Reshaping a nanobody against phosphoribosylpyrophosphate synthetase

The target is a protein annotated as phosphoribosylpyrophosphate synthetase, from Candidatus Muproteobacteria, and the sequence may cover just one domain. Its site combines loops with parts of strands and helices, mixing acidic and hydrophobic side chains.

Target sequence: MDVMSVNRYETVTEAVQALKARGYAIAFEPVHAGLFDPQRGTIVDAPALQLVEFHRFEGETDPDDMAVIYVFEARDGRRGYVIDAYGPYADPLLGELLTRLGAGASP

Starting nanobody: QVQLAESGGGLVQPGGSLRLSCSASGGLSSLRAVGWYRQAPGKQRELVASISLRGYGDTNYADSVKGRFTISRDNVEKRVYLEMNNLKPEDTAVYYCNALMYSDVYWGQGTQVTVSS

Modelled complex:
């Protein structure tokens, strides 16, 4: 199942606020096994994760504004996101995770 | 293998201050995030403060410690600190640091902080 960019926000900050209002409040950190939940101090392993959607931002005047927000749902109901750059500054752990999830579509 | 060690705990009066330090043996190359957690007897371990290193060093604090505690790190000495001011009896706990590395998440053994008159 393909996941595509659904972004309608002008800024990363605006998008994160909207995601939190929708219940995607955990700012996950990528680790080899999956995503670390800093609030609980635990890892959600990759097989328990699903990429729900992502939001791509095109940094028109500053390459540092080129970002992607990946939105995840865990089997146990945890919901959250990961912010990443794309291109040469993208996090290789997140890329490897997305490949294991079968998402295939990175920005 | 990375081993983390906390120091700086102890007994302090209410309103006092302590500074906890977390150091690593085996190096902290590829460090991705650090955090401080605490656990009081009979309670679950809870987040106190964290720094994500995947951006500008964004910090996060538990509501119960905001304005009183400050997390920071020293890249030169590869240490992570927790400055604790205006300590309260409710802050009594064992404090643990953790480090998110490329390979895994590592935890320290803990340091006791006791706030008592």
């Amino acid at each position: 199942m393909d996941v595509m960019s659904v972004n309608r926000y002008e800024t990363v900050t605006e998008a994160v606020q909207a995601l939190k209002a929708r219940g995607y409040a955990i700012a996950f950190e990528p680790v080899h096994a999956g995503l670390f939940d800093p609030q609980r101090g635990t890892i959600v392993d990759a097989p328990a994760l699903q990429l729900v959607e992502f939001h791509r931002f095109e940094g028109e005047t500053d390459p540092d504004d080129m970002a992607v927000i990946y939105v995840f749902e865990a089997r146990d109901g945890r919901r959250g996101y990961v912010i990443d750059a794309y291109g040469p500054y993208a996090d290789p752990l997140l890329g490897e995770l997305l490949t294991r999830l079968g998402a295939g579509a990175s920005p | 293998q990375v081993q983390l060690a906390e120091s700086g705990g102890g007994l302090v009066q209410p309103g006092g201050s302590l500074r906890l330090s977390c150091s690593a043996s085996g190096g902290l190359s590829s460090l991705r995030a650090v955090g401080w957690y605490r656990q009081a007897p009979g309670k679950q371990r809870e987040l106190v403060a964290s720094i994500s290193l995947r951006g500008y060093g964004d910090t996060n604090y538990a509501d119960s410690v905001k304005g009183r505690f400050t997390i920071s790190r020293d890249n030169v000495e590869k240490r992570v600190y927790l400055e604790m001011n205006n300590l309260k009896p409710e802050d009594t706990a064992v404090y643990y640091c953790n480090a998110l590395m490329y390979s895994d998440v590592y935890w320290g053994q803990g340091t006791q902080v006791t706030v008592s008159s």

Numbering runs sequentially along each chain, not by an antibody scheme. Every structure and outcome here is computed, so each is a plausible estimate rather than a measurement. Each candidate is built on the running best and compared with it.

The first candidate combines S52R, R54Q and L100F. In the binder's CDR2 loop, Ser52 hydrogen-bonds to target Glu29, while Arg54 touches target Pro30, bonds to the Ile83 backbone and forms salt bridges with Asp84 and Asp91. In CDR3, Leu100 rests on target Glu29, Val31 and Phe36. The candidate ranks far worse. It has no reliable predicted pose, and the blame cannot be divided among the swaps.

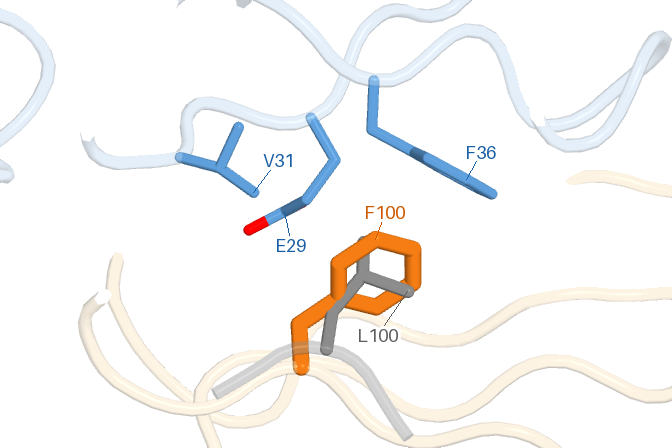
L100F beside target Glu29, Val31 and Phe36, with the old side chain gray, the new one orange and target residues blue. The close-ups each come from a single predicted structure, whose polar contacts are dashed; the text counts only contacts that most of the models share.

Next, L100Y alone changes that same leucine. This too ranks far worse, and the binder cannot be placed with confidence. The patch around target Val31 and Phe36 probably suits a compact aliphatic group better than a long ring with a polar tip.

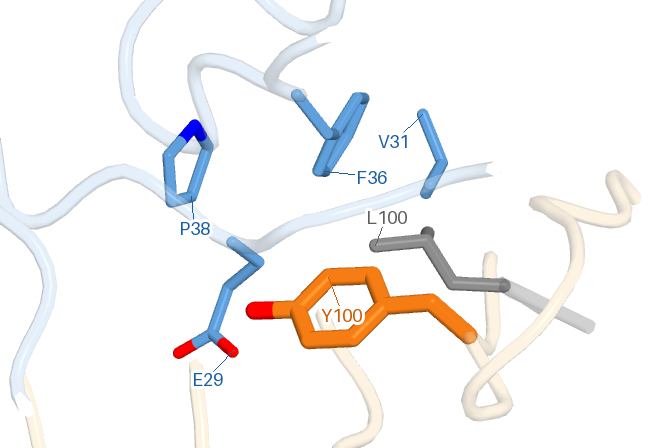
L100Y with target Glu29, Val31, Phe36 and Pro38.

N98A trims a CDR3 asparagine that only grazes target Phe36. The ranking is about the same, so the start remains the running best. Ala98 makes no lasting contact. Binder Ala33 and Leu47 now meet target Glu29 and Pro38 respectively, while binder Tyr102 loses its hydrogen bond to target Glu96. The asparagine seems to contribute little.

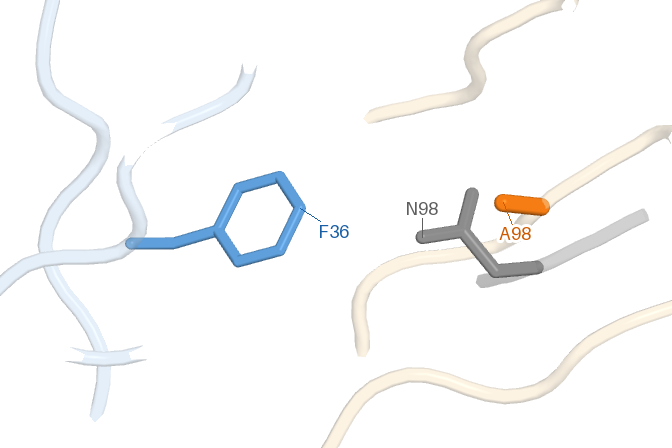
N98A near target Phe36.

R54Y, N98M and L100W together replace the binder's salt-bridging arginine and the asparagine and leucine beside target Phe36. The result ranks worse. No dependable pose emerges; another large ring at position 100 is a reasonable suspect, though its effect is not isolated.

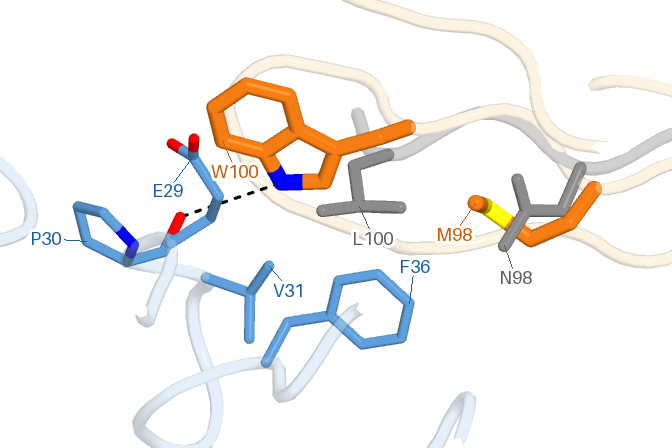
L100W and N98M with target Glu29, Pro30, Val31 and Phe36.

Another candidate carries R32P, Y56L and N98K. Arg32 in CDR1 bonds to the backbone of target Pro30, pairs with Asp91 and lies against Leu93. Binder Tyr56 and Asn98 just brush target Asp64 and Phe36, respectively. It ranks far worse, with no settled pose. Proline cannot supply arginine's charge or hydrogen bonds, which may be part of the cost.

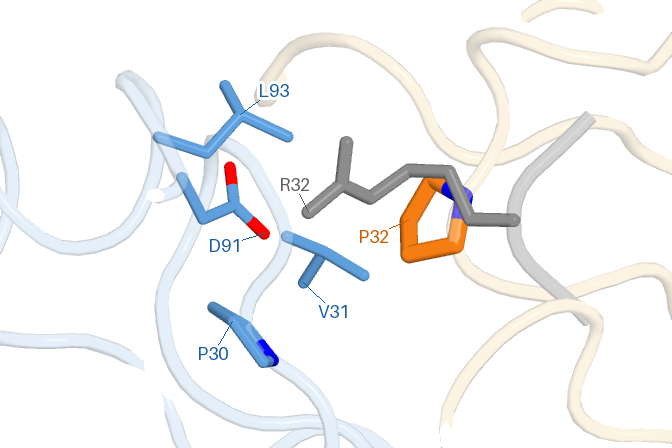
R32P with target Pro30, Val31, Asp91 and Leu93.

N98I turns the asparagine at the edge of target Phe36 into a hydrophobic residue. The ranking holds roughly level, and the swap is not kept. Ile98 does pack against Phe36, and binder Tyr102 reaches target Val31, so extra contacts alone need not improve a design.

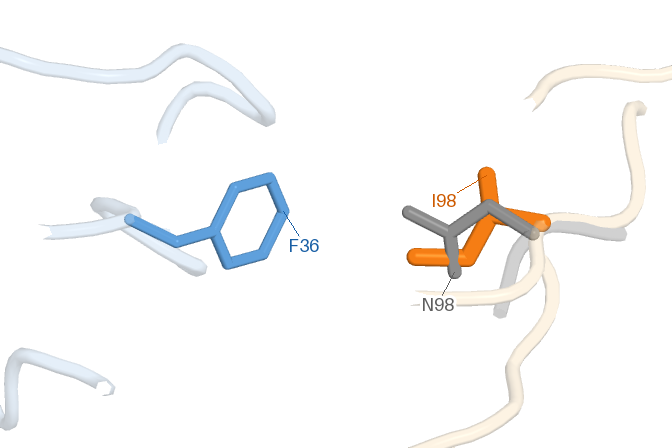
N98I near target Phe36.

R32K, S52Y and N98P alter the binder's links to target Pro30, Asp91 and Leu93, its hydrogen bond to Glu29 and its light touch on Phe36. This combination ranks far worse and leaves the pose uncertain. Lysine may not reproduce arginine's bonding geometry, but crowding by tyrosine or backbone strain from proline could also matter.

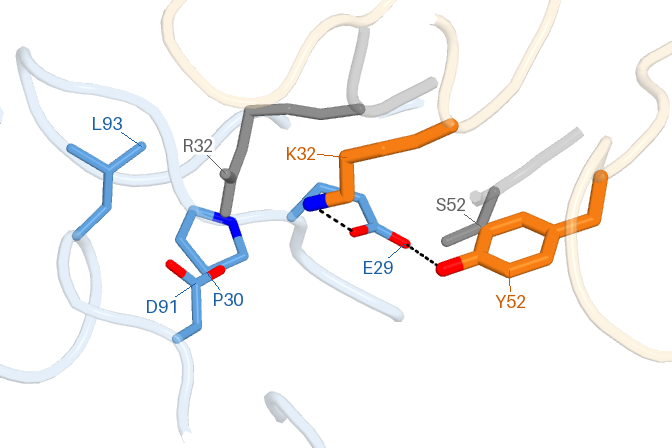
R32K and S52Y with target Glu29, Pro30, Asp91 and Leu93.

Within CDR3, N98D and L100F change the residues beside target Phe36, and Y102F changes a tyrosine that contacts target Leu93 and bonds to Glu96. The candidate ranks far worse. Without a trustworthy pose the cause is open, although an aromatic residue at position 100 again accompanies a decline.

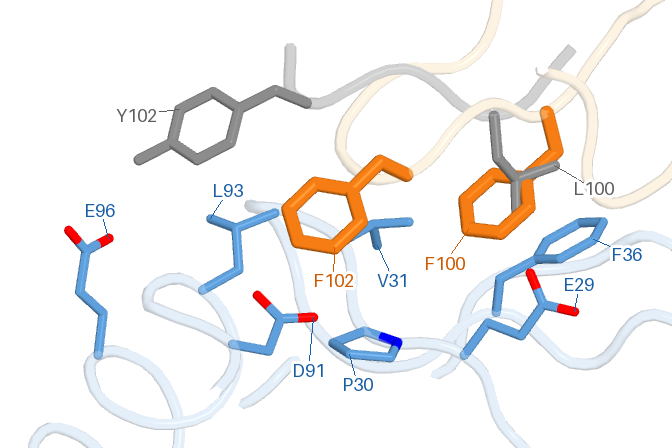
L100F and Y102F with target residues including Val31, Phe36, Leu93 and Glu96.

N98E puts an acid where the asparagine skims target Phe36. It ranks worse. Glu98 packs against Phe36, binder Ala33 and Tyr56 gain contacts with target Glu29 and Ile83 respectively, and the bond from binder Tyr102 to target Glu96 disappears. N98A loses that bond without penalty, so the likelier problem is a negative charge against a hydrophobic ring on an already acidic surface.

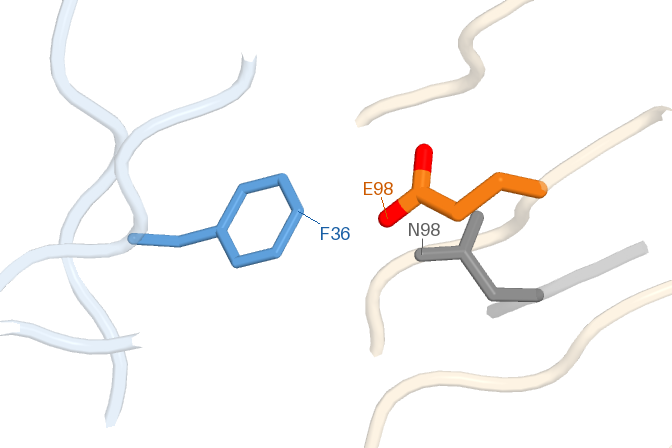
N98E near target Phe36.

A33L, Y102E and S103T come next. Ala33 in CDR1 has no stable contact, Tyr102 engages target Leu93 and Glu96, and binder Ser103 lightly touches target His32. This candidate ranks better and becomes the running best, carrying all three swaps forward. Leu33 reaches target Phe36. Glu102 stays against target Leu93 and forms a backbone-to-backbone hydrogen bond with His32, while binder Thr103 has no persistent partner. Both the hydrophobic packing and the backbone pairing may help, though the latter does not directly use glutamate's charge.

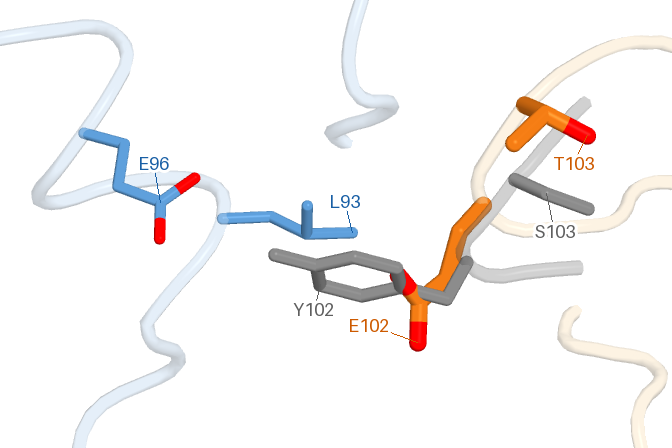
Y102E and S103T with target Leu93 and Glu96.

On that design, L31I, R54G and V105Q replace a CDR1 leucine without steady contacts, the arginine paired with target Asp91, and a CDR3 valine on target Phe36. The result ranks better and takes over as the running best. Neither Ile31 nor Gly54 holds a contact, and Gln105 stays on Phe36. The pose shifts: binder Arg32 and Leu33 settle against target Glu29 and binder Leu47 against target Pro38, while framework residues Tyr37 and Trp107 leave target Gly41. The repositioning may outweigh the lost salt bridge, but no single swap can take the credit.

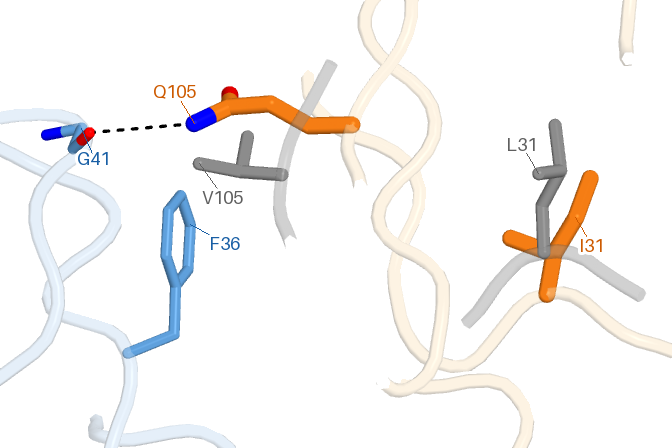
V105Q and L31I with target Phe36 and Gly41.

S52R now appears alone, replacing the serine that hydrogen-bonds to target Glu29. It ranks better and joins the running best. Arg52 lies along Glu29, forms a salt bridge with it and bonds to the backbone of target Ile83. Its length and branched, positive tip probably let it serve both partners. The first candidate contains this same swap, which shows how companions or background can hide a useful change.

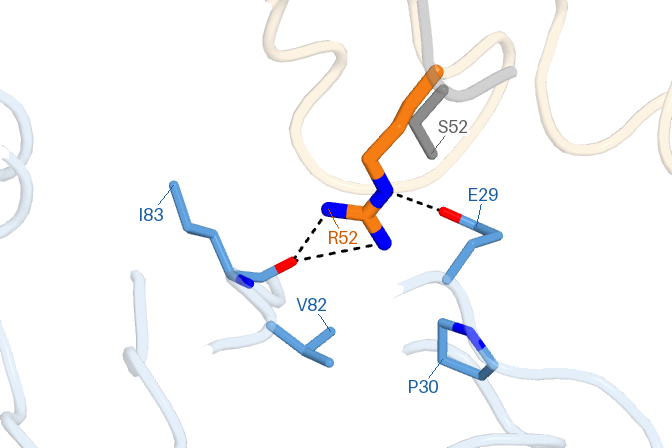
S52R with target Glu29, Pro30, Val82 and Ile83.

R52L, Y56D and L100A replace that arginine, a CDR2 tyrosine now resting on target Val12, Ala67 and Ile83, and the leucine on target Glu29, Val31 and Phe36. The candidate ranks far worse and yields no convincing pose. Removing a salt bridge while thinning the packing on two patches is a plausible cause.

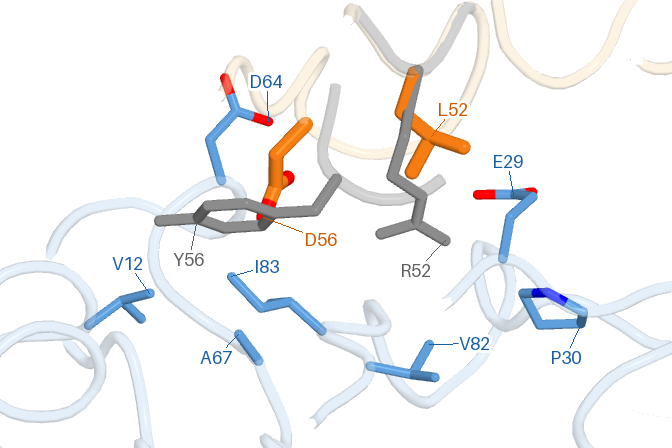
R52L and Y56D, overlaid on the earlier design's pose, with target residues including Val12, Glu29, Ala67 and Ile83.

R32N, R52S and Y56I change the same CDR2 pair along with binder Arg32, which now forms salt bridges with both target Glu29 and Asp91. This ranks far worse. None of the new residues keeps a steady contact, and binder Asp58 and Thr103 lose target Ile83 and His32 respectively. The shorter side chains probably cannot span the gap.

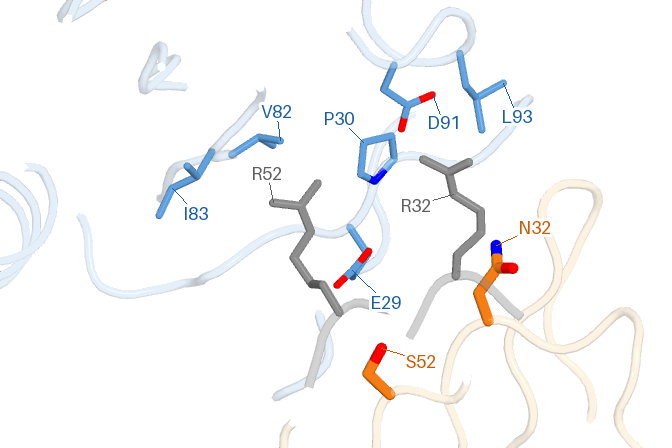
R32N and R52S with target residues including Glu29, Pro30, Ile83 and Asp91.

L33I, R52K and T103S each stay within a chemical family. Binder Leu33 contacts target Glu29, Phe36 and Pro38, Arg52 links target Glu29 and Ile83, and Thr103 now leans on target His32. Together the swaps rank far worse. In a shifted pose, Ile33 retains only Glu29, Lys52 keeps the salt bridge but lacks the backbone bond, and Ser103 hardly reaches His32. Binder Arg32, Leu47 and Tyr56 also lose some packing. Shape and reach appear to matter beyond charge or hydrophobicity.

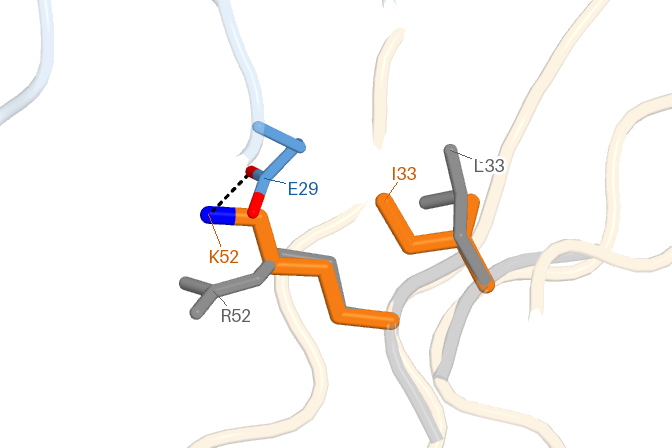
R52K and L33I near target Glu29, with the old binder overlaid on the new pose.

R32E, L100T and T103Y reverse the charge facing target Glu29 and Asp91, shorten the leucine on Val31 and Phe36, and enlarge the threonine on His32. The candidate ranks far worse, with no well-defined pose. Repulsion from the target's acids is a likely contributor, though the other swaps may share the blame.

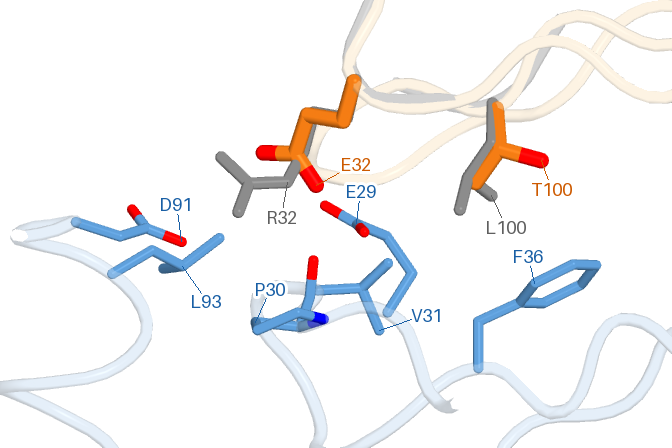
R32E and L100T, overlaid on the earlier design's pose, with target residues including Glu29, Val31, Phe36 and Asp91.

The best design overall carries L31I, A33L, S52R, R54G, Y102E, S103T and V105Q. It ranks far better than the start, and its interface is predicted with confidence.

Final nanobody: QVQLAESGGGLVQPGGSLRLSCSASGGLSSIRLVGWYRQAPGKQRELVASIRLGGYGDTNYADSVKGRFTISRDNVEKRVYLEMNNLKPEDTAVYYCNALMETDQYWGQGTQVTVSS

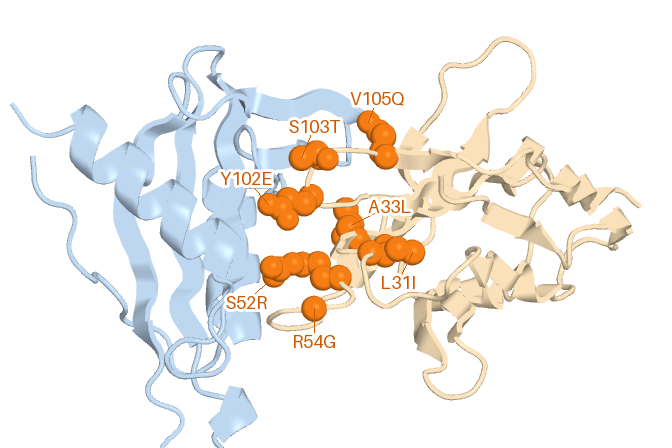
The whole final complex, with the target pale blue, the binder pale orange and side chains that differ from the start as orange spheres.

The predictions favor arginines at binder positions 32 and 52. Both pair with target Glu29 and bond to the target's backbone, and Arg32 also reaches Asp91. Beside them, the favored design has leucines at 33 and 100 around target Phe36, and tyrosine at 56 over target Val12, Ala67 and Ile83. Binder positions 102 and 103 lie against target His32, with 102 pairing through its backbone. The framework contributes as well: Tyr37 and Leu47 meet target Pro38, and Asn60 bonds to target Lys20 and Tyr81.

Binder position 54 can do without its salt bridge in this setting, and position 98 tolerates alanine or isoleucine in the starting design. The clearest things to avoid are tyrosine at 100 and glutamate at 98, each tested alone. Combined swaps also argue, less directly, against other rings or smaller residues at 100, and against replacing Arg32 or Arg52, even with lysine.